Researcher: A protein surface that mixes charged side chains with greasy ones poses a problem: a binder must cover the hydrocarbon without stranding polar groups away from water. Here that surface belongs to a glutaredoxin family protein from Desulfobulbales, and the binder is a nanobody. Numbering is sequential along each chain.

Target: MTENAMNKMPVRIYSLSTCVHCAALKKMLQRHDIPFEFTDIDLMAKDERRQFLQEIAPYNPQKTFPIIIINNKAIVGFRREMIERELGIS

Starting nanobody: QVQLQESGGGLVQAGGSLRLSCAASGRTNFIYAMGWFRQAPGKEREFVATVYRISGKTVYADFVKGRFTLSRDNAKNMVYLQMNSLKPEDTAVYYCGADLRPAAKFSEEKVDYWGQGTQVTVSS

Here is the predicted structure of the unmutated complex.
């Protein structure tokens, strides 16, 4: 059904390991059986973390997390209504 | 699993222009950066340009000096390399590459997936 005719790509999350909103997002996806993968950027190697933060600075100057990629779109922050709409669970 | 398909290569006279395209398919949500490398006969593959998914920031090799412009369409998972003021030394096979994780720099050894390449030939 969905995997053959309408491939839904797994959700990608960039998060902080201690972030409450990041944990809430992961729990919401788990409750809805939505597959996802994540990277806790605070646990990355220092040079890679620095490059990541530098790359997103013009787009995310307040360093807001999580950042979630759904359907090739990036959403900054746990913007519940937007995320639910993109996932089709609203 | 990401597949990359280049297009737009060909023969052009010096001073001319070409637009290369790279289409990504598969697990494209996981792509962190996409970009271009090139390889002339008998030379090592060298970095040309990259664009980052989240910010749209572009980075160019010094030798392009504003002659090439990289752009993207994330909804279509497409990356475009507009190549202007082409010189014979730009003759090479151009490869699209995708990196799925952040790295200190976008380099050949960090690229996770490669396209098949597209030939660009610039005649004098």
């Amino acid at each position: 059904m969905t995997e053959n005719a309408m491939n839904k790509m797994p959700v990608r999350i960039y998060s902080l390991s201690t972030c409450v909103h990041c944990a809430a997002l992961k729990k919401m996806l788990q409750r809805h059986d939505i597959p996802f993968e994540f990277t806790d950027i605070d646990l990355m190697a220092k040079d890679e973390r620095r490059q990541f933060l530098q790359e997103i600075a013009p787009y995310n100057p307040q360093k807001t997390f999580p950042i979630i990629i759904i359907n090739n779109k990036a959403i900054v922050g746990f913007r519940r209504e937007m995320i639910e709409r993109e996932l089709g669970i609203s | 699993q990401v597949q990359l398909q280049e297009s737009g290569g060909g023969l052009v006279q010096a001073g001319g222009s070409l637009r290369l395209s790279c289409a990504a398919s598969g697990r494209t949500n996981f792509i962190y950066a996409m970009g271009w490398f090139r390889q002339a006969p008998g030379k090592e593959r060298e970095f040309v340009a990259t664009v980052y998914r989240i910010s749209g920031k572009t980075v160019y090799a010094d030798f392009v000096k504003g002659r090439f412009t990289l752009s993207r369409d994330n909804a279509k998972n497409m990356v475009y390399l507009q190549m202007n003021s082409l010189k014979p030394e730009d003759t090479a096979v151009y490869y699209c590459g995708a990196d799925l994780r952040p790295a200190a720099k976008f380099s050949e050894e960090k690229v996770d997936y490669w396209g098949q390449g597209t030939q660009v030939t610039v005649s004098s």

Modeller: These structures and binding effects may be plausible, but all are computed, not measured.

Researcher: What does Phe30 to Leu do, in the nanobody's CDR1 loop?

Modeller: The start has no reliable placement, so Phe30 has no assignable partners. Predicted affinity increases sharply, and this variant becomes the baseline. Leu30 rests against target Pro10, Arg12 and Glu37, probably fitting their hydrocarbon portions better than a rigid ring.

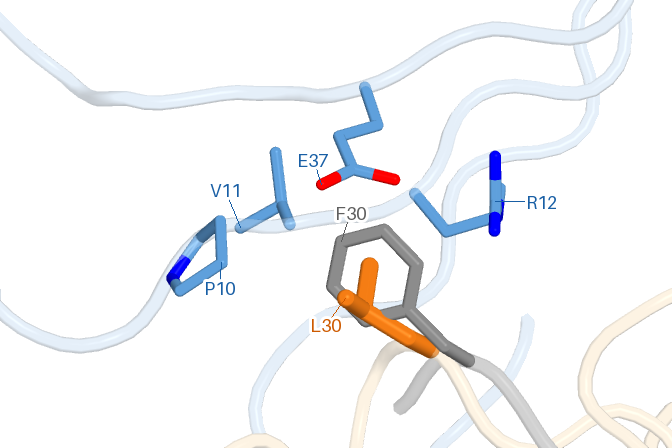
Phe30 to Leu beside target Pro10, Arg12 and Glu37, with the old side chain gray, the new orange and the target blue. Each close-up shows one of several predicted models, with close polar atoms joined by dashes; the text follows the consensus of the predictions, so the two can differ.

Researcher: And Tyr32 to Phe? This CDR1 tyrosine lies against target Tyr14 and Phe52 and hydrogen-bonds to Glu55.

Modeller: It ranks far lower, with no dependable pose. Only the hydroxyl is removed, which suggests its hydrogen bond helps seat the loop.

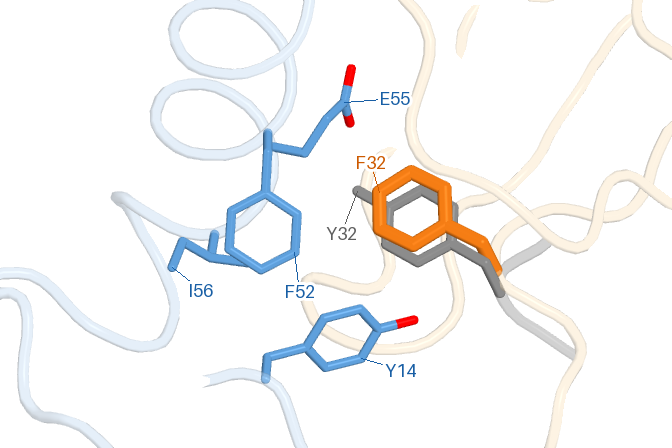
Tyr32 to Phe near target Tyr14, Phe52 and Glu55.

Researcher: In CDR2, Ser55 hydrogen-bonds to target Glu55, which Lys57 only grazes. What about Ser55 to Arg with Lys57 to Arg?

Modeller: The pair is predicted to boost binding, and both join the baseline. Arg55 hydrogen-bonds to the backbone of target Gln54 and Glu55 and reaches Pro58 and Tyr59, while Arg57 forms a salt bridge with Glu55. Nanobody Tyr32 now bonds to target Gln51. Long cationic side chains plausibly suit this acidic helix, though the credit cannot be divided.

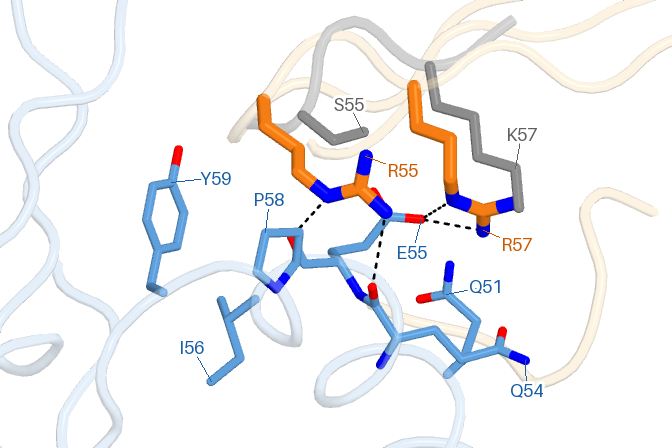
Ser55 to Arg and Lys57 to Arg near target Gln54, Glu55, Pro58 and Tyr59.

Researcher: Take Tyr52 to Asn with Ala103 to Gly. Tyr52, in CDR2, leans on target Gln51 and Glu55; Ala103, in CDR3, skims Glu48 and Gln51.

Modeller: Computed binding goes down steeply, and the placement becomes uncertain. The missing ring or a floppier CDR3 could be responsible.

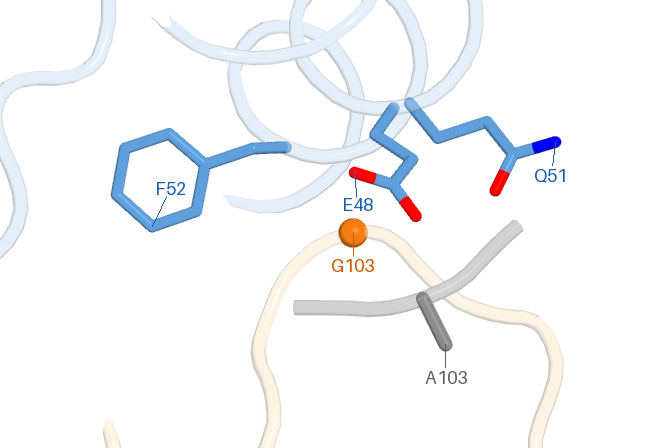
Ala103 to Gly near target Glu48, Gln51 and Phe52.

Researcher: What if Leu30, against target Pro10, Arg12 and Glu37, returns to Phe?

Modeller: That is expected to hurt badly, leaving no reliable pose. The new arginines apparently cannot compensate for a ring here.

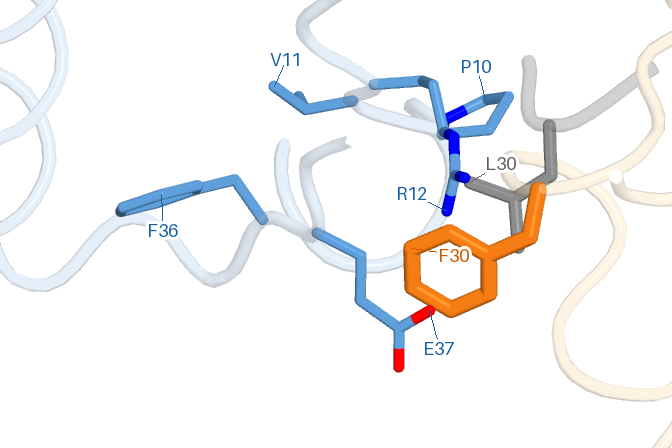
Leu30 to Phe beside target Pro10, Arg12 and Glu37.

Researcher: How about Tyr52 to Arg with Arg55 to His? Both touch the target's Glu55 helix, and Arg55 bonds to its backbone.

Modeller: The variant ranks much lower. Arg52 gains a salt bridge to target Glu55 and His55 hydrogen-bonds to it, but Arg57 loses its bridge, the backbone bonds vanish, and Tyr32 leaves target Gln51. The new residues seem to compete for a glutamate that already had a partner.

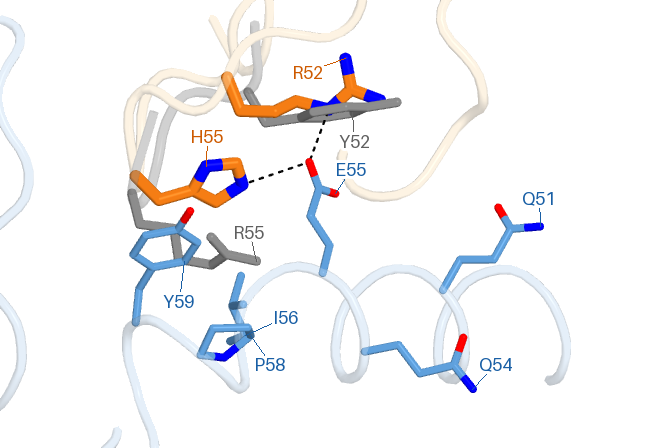
Tyr52 to Arg and Arg55 to His near target Gln51, Glu55 and Tyr59.

Researcher: CDR1's Asn29 hydrogen-bonds to the backbone of target Pro10, Asn71 and Asn72 and touches Ile69 and Ile70. What does Asn29 to Phe do, combined with Arg55 to Ser at the helix?

Modeller: Predicted affinity decreases greatly, and no clear arrangement emerges. Phe has no side-chain hydrogen bonds to offer and Ser lacks arginine's reach, so either may contribute.

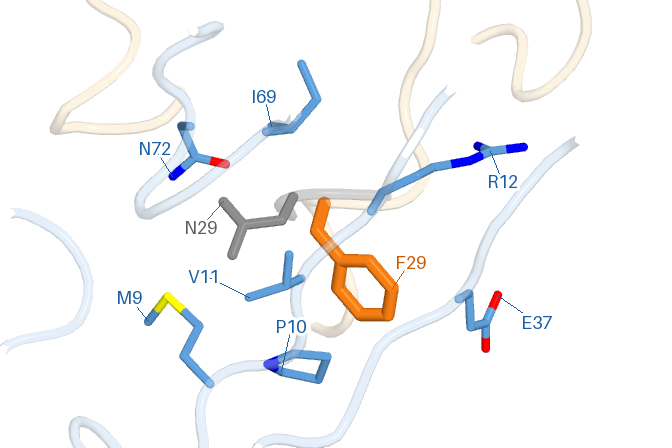
Asn29 to Phe near target Pro10, Ile69 and Asn72.

Researcher: And Ala103 to Asn, where the alanine hardly meets target Glu48 and Gln51?

Modeller: Computed binding is essentially unchanged, so the baseline keeps Ala. Asn103 is equally remote from both, suggesting a position at the rim.

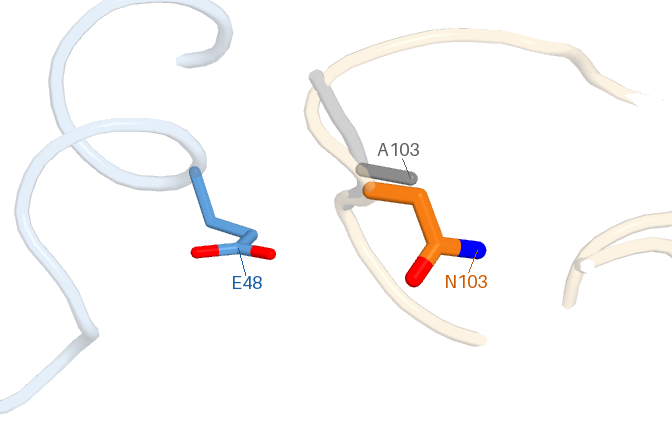
Ala103 to Asn near target Glu48.

Researcher: Arg53, in CDR2, lies along target Ile69 and Asn72. What happens with Arg53 to Tyr?

Modeller: It is predicted to diminish binding substantially. Tyr53 only brushes Asn72. Nanobody Thr28 also loses its bond to target Asn72, and Asn29 comes off Ile69 and Ile70. Arginine's long, flexible chain may help hold CDR1 in place.

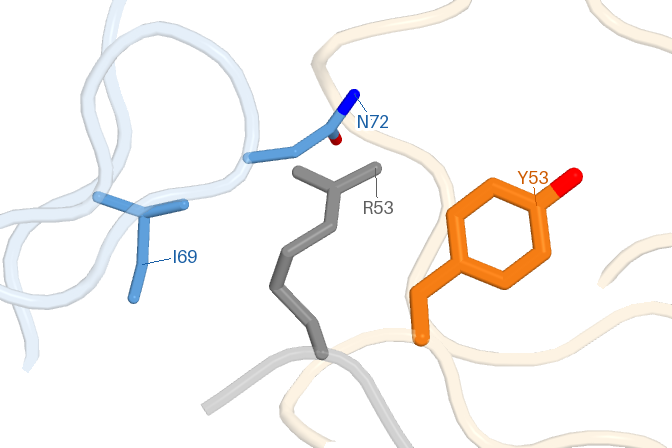
Arg53 to Tyr beside target Ile69 and Asn72.

Researcher: What about Leu30 to Ala, shrinking the side chain that covers target Pro10, Arg12 and Glu37?

Modeller: Computed binding goes down a long way, without a trustworthy pose. A methyl probably covers too little. Taken with Phe, this points to a need for the proper size and shape.

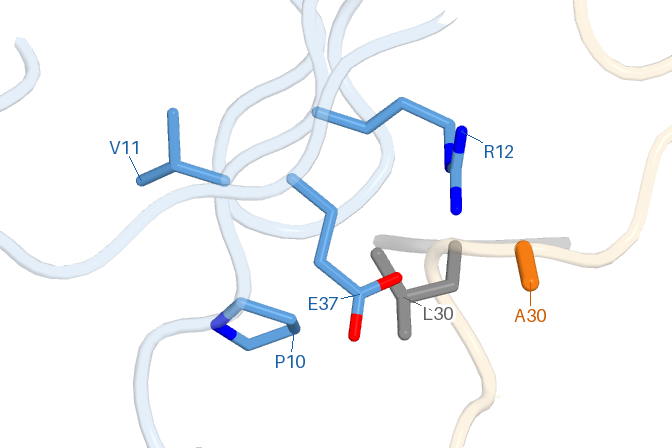
Leu30 to Ala beside target Pro10, Arg12 and Glu37.

Researcher: Consider Tyr52 to Phe with Arg55 to Ser. The tyrosine touches target Gln51 and Glu55, and the arginine extends to Pro58 and Tyr59.

Modeller: Together they are expected to hurt considerably. Both new residues contact only target Glu55, Ser55 through a hydrogen bond, and Tyr32 lets go of target Gln51. The narrower hold on the helix may explain it, but neither mutation is isolated.

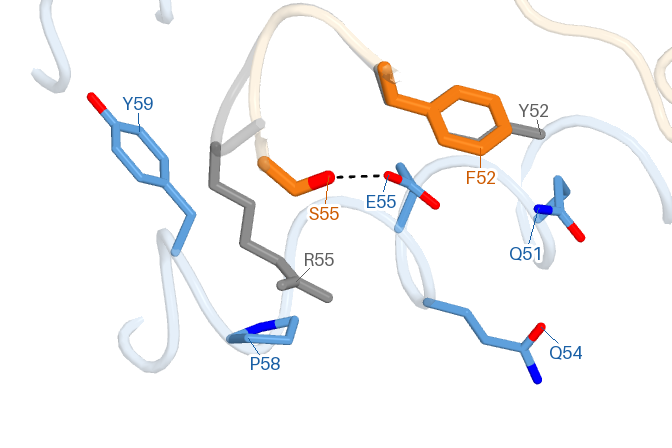
Tyr52 to Phe and Arg55 to Ser near target Gln51, Glu55 and Tyr59.

Researcher: And Asn29 to Tyr with Arg53 to Tyr? Both original residues meet target Ile69 and Asn72.

Modeller: This ranks far below the baseline and has no settled placement. Tyr53 was already costly alone, so we learn little about Tyr29, though its ring could hardly copy the amide's bonds.

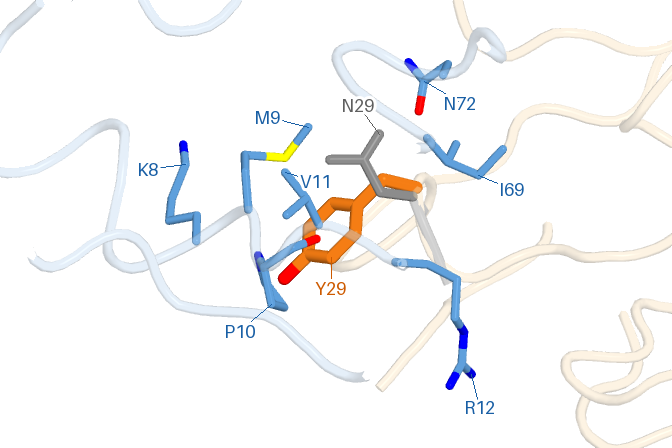
Asn29 to Tyr, overlaid on the baseline pose, near target Pro10, Ile69 and Asn72.

Researcher: What of Leu30 to Arg with Tyr32 to Leu? Leu30 sits by target Arg12 and Glu37; Tyr32 touches Tyr14 and Phe52 and bonds to Gln51.

Modeller: Predicted affinity decreases drastically, and the pose is unresolved. Arg30 might attract Glu37 but would also face Arg12's positive charge, while Leu32 lacks both ring and hydroxyl. Either could be at fault.

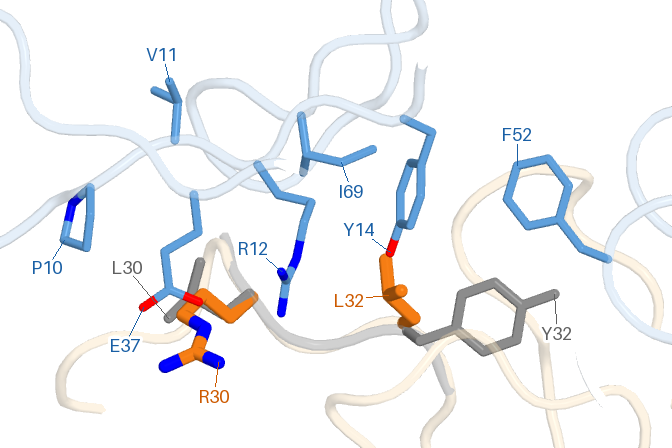
Leu30 to Arg and Tyr32 to Leu, overlaid on the baseline pose, near target Arg12, Tyr14, Glu37 and Phe52.

Researcher: Ile54, in CDR2, nestles among target Tyr14, Phe52, Ile56 and Ile67. How does Ile54 to Leu fare?

Modeller: The swap is predicted to diminish binding greatly. Leu54 keeps the other partners but trades Ile67 for Glu55, and Arg55 loses its bond to target Gln54's backbone. These residues are isomers, so the hydrophobic pocket appears sensitive to where the chain branches.

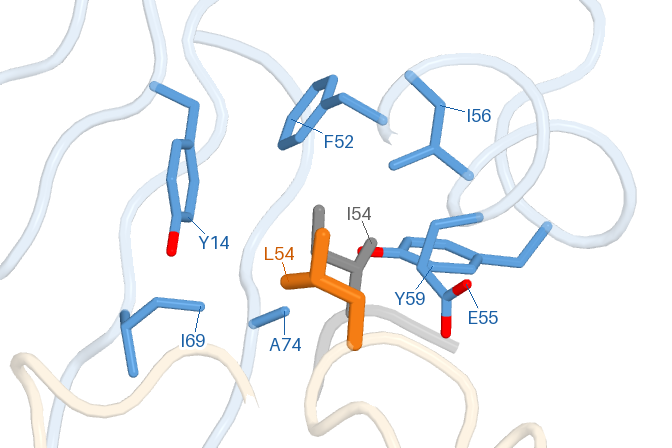
Ile54 to Leu among target Tyr14, Phe52, Glu55 and Ile56.

Researcher: And Arg53 to Thr, a shorter residue facing target Ile69 and Asn72?

Modeller: It ranks much lower. Thr53 makes no lasting contact, and Thr28 and Asn29 lose the same contacts as with Tyr53, despite a new salt bridge from nanobody Arg27 to target Glu37. That strengthens the inference that Arg53 supports CDR1.

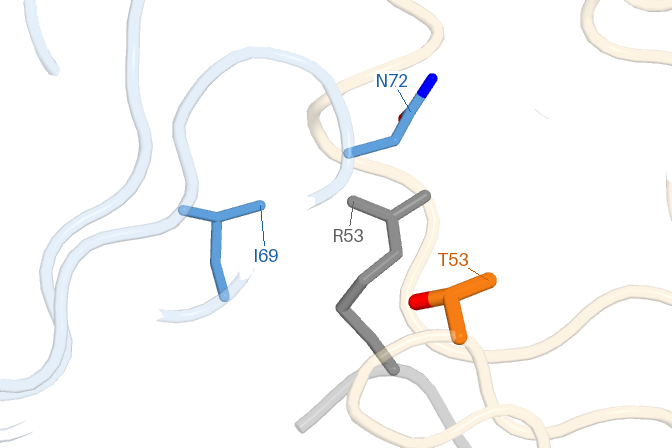
Arg53 to Thr beside target Ile69 and Asn72.

Researcher: Gly26, in CDR1, scarcely reaches target Met9. What does Gly26 to Arg do?

Modeller: Computed binding goes down sharply, with no credible pose. The contacts don't explain this; perhaps the loop needs glycine's backbone freedom.

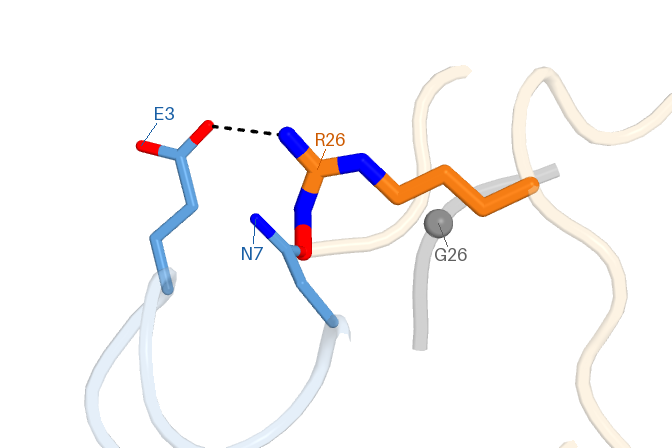
Gly26 to Arg near target Glu3 and Asn7.

Researcher: What about Asn29 to Gln, keeping the amide that bonds to the backbone of target Pro10, Asn71 and Asn72?

Modeller: It is expected to hurt severely, and the nanobody can no longer be placed with confidence. The extra methylene probably pushes the amide out of register with backbone groups that have little freedom to follow.

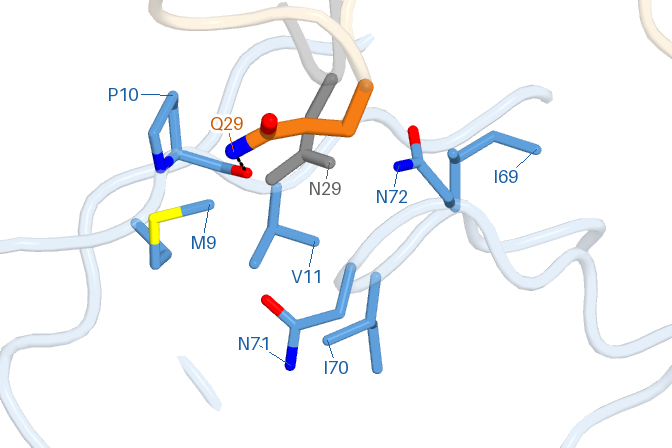
Asn29 to Gln near target Pro10, Asn71 and Asn72.

Researcher: And Arg55 to Gln? The arginine bonds to the backbone of target Gln54 and Glu55 and lies against Pro58 and Tyr59.

Modeller: Predicted affinity decreases markedly, with no firm pose. Shorter, neutral Gln can donate hydrogen bonds but probably lacks the reach or charge that suits the helix's end.

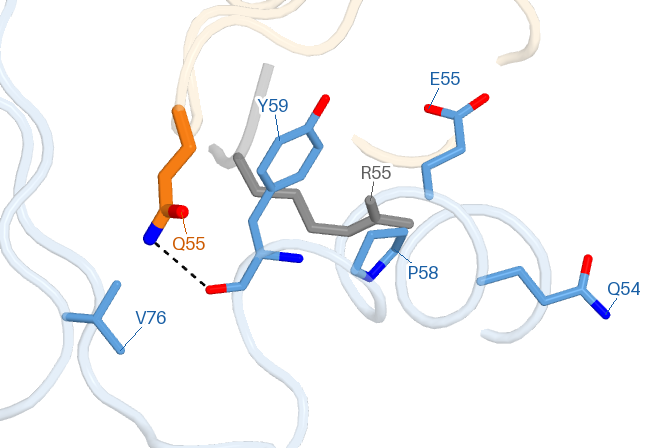
Arg55 to Gln near target Gln54, Glu55, Pro58 and Tyr59.

Researcher: Which design comes out best overall?

Modeller: The one carrying Phe30 to Leu, Ser55 to Arg and Lys57 to Arg. It ranks far higher than the start, with a confidently predicted interface.

Final nanobody: QVQLQESGGGLVQAGGSLRLSCAASGRTNLIYAMGWFRQAPGKEREFVATVYRIRGRTVYADFVKGRFTLSRDNAKNMVYLQMNSLKPEDTAVYYCGADLRPAAKFSEEKVDYWGQGTQVTVSS

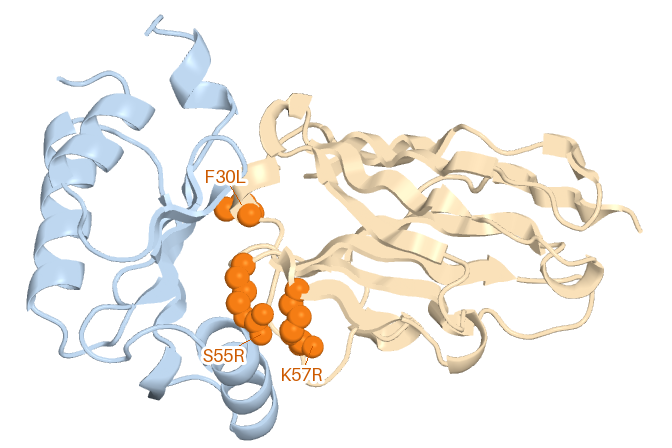
The whole final complex, with the target pale blue, the nanobody pale orange and the changed side chains as orange spheres.

Researcher: So what does this target want from a binder?

Modeller: The predictions favor closely fitted side chains in CDR1 and CDR2. CDR1 needs the short amide of Asn29 for the target's backbone, a medium aliphatic Leu30 over target Pro10, Arg12 and Glu37, and Tyr32 with its hydroxyl. CDR2 needs beta-branched Ile54 in the hydrophobic pocket, long Arg53 along target Ile69 and Asn72, and Arg55 and Arg57 around target Glu55. Tyr52 is worth keeping, though it never changes alone. CDR3 adds contact through Leu100, Pro102 and Ala104, while position 103 accepts Ala or Asn.

The predictions argue against a ring or a lone methyl at nanobody position 30, replacing Gly26 with Arg, and adding a salt bridge at the expense of existing bonds. Even conservative swaps deserve caution, because a hydroxyl, a methylene or a branch point can sharply change predicted binding here.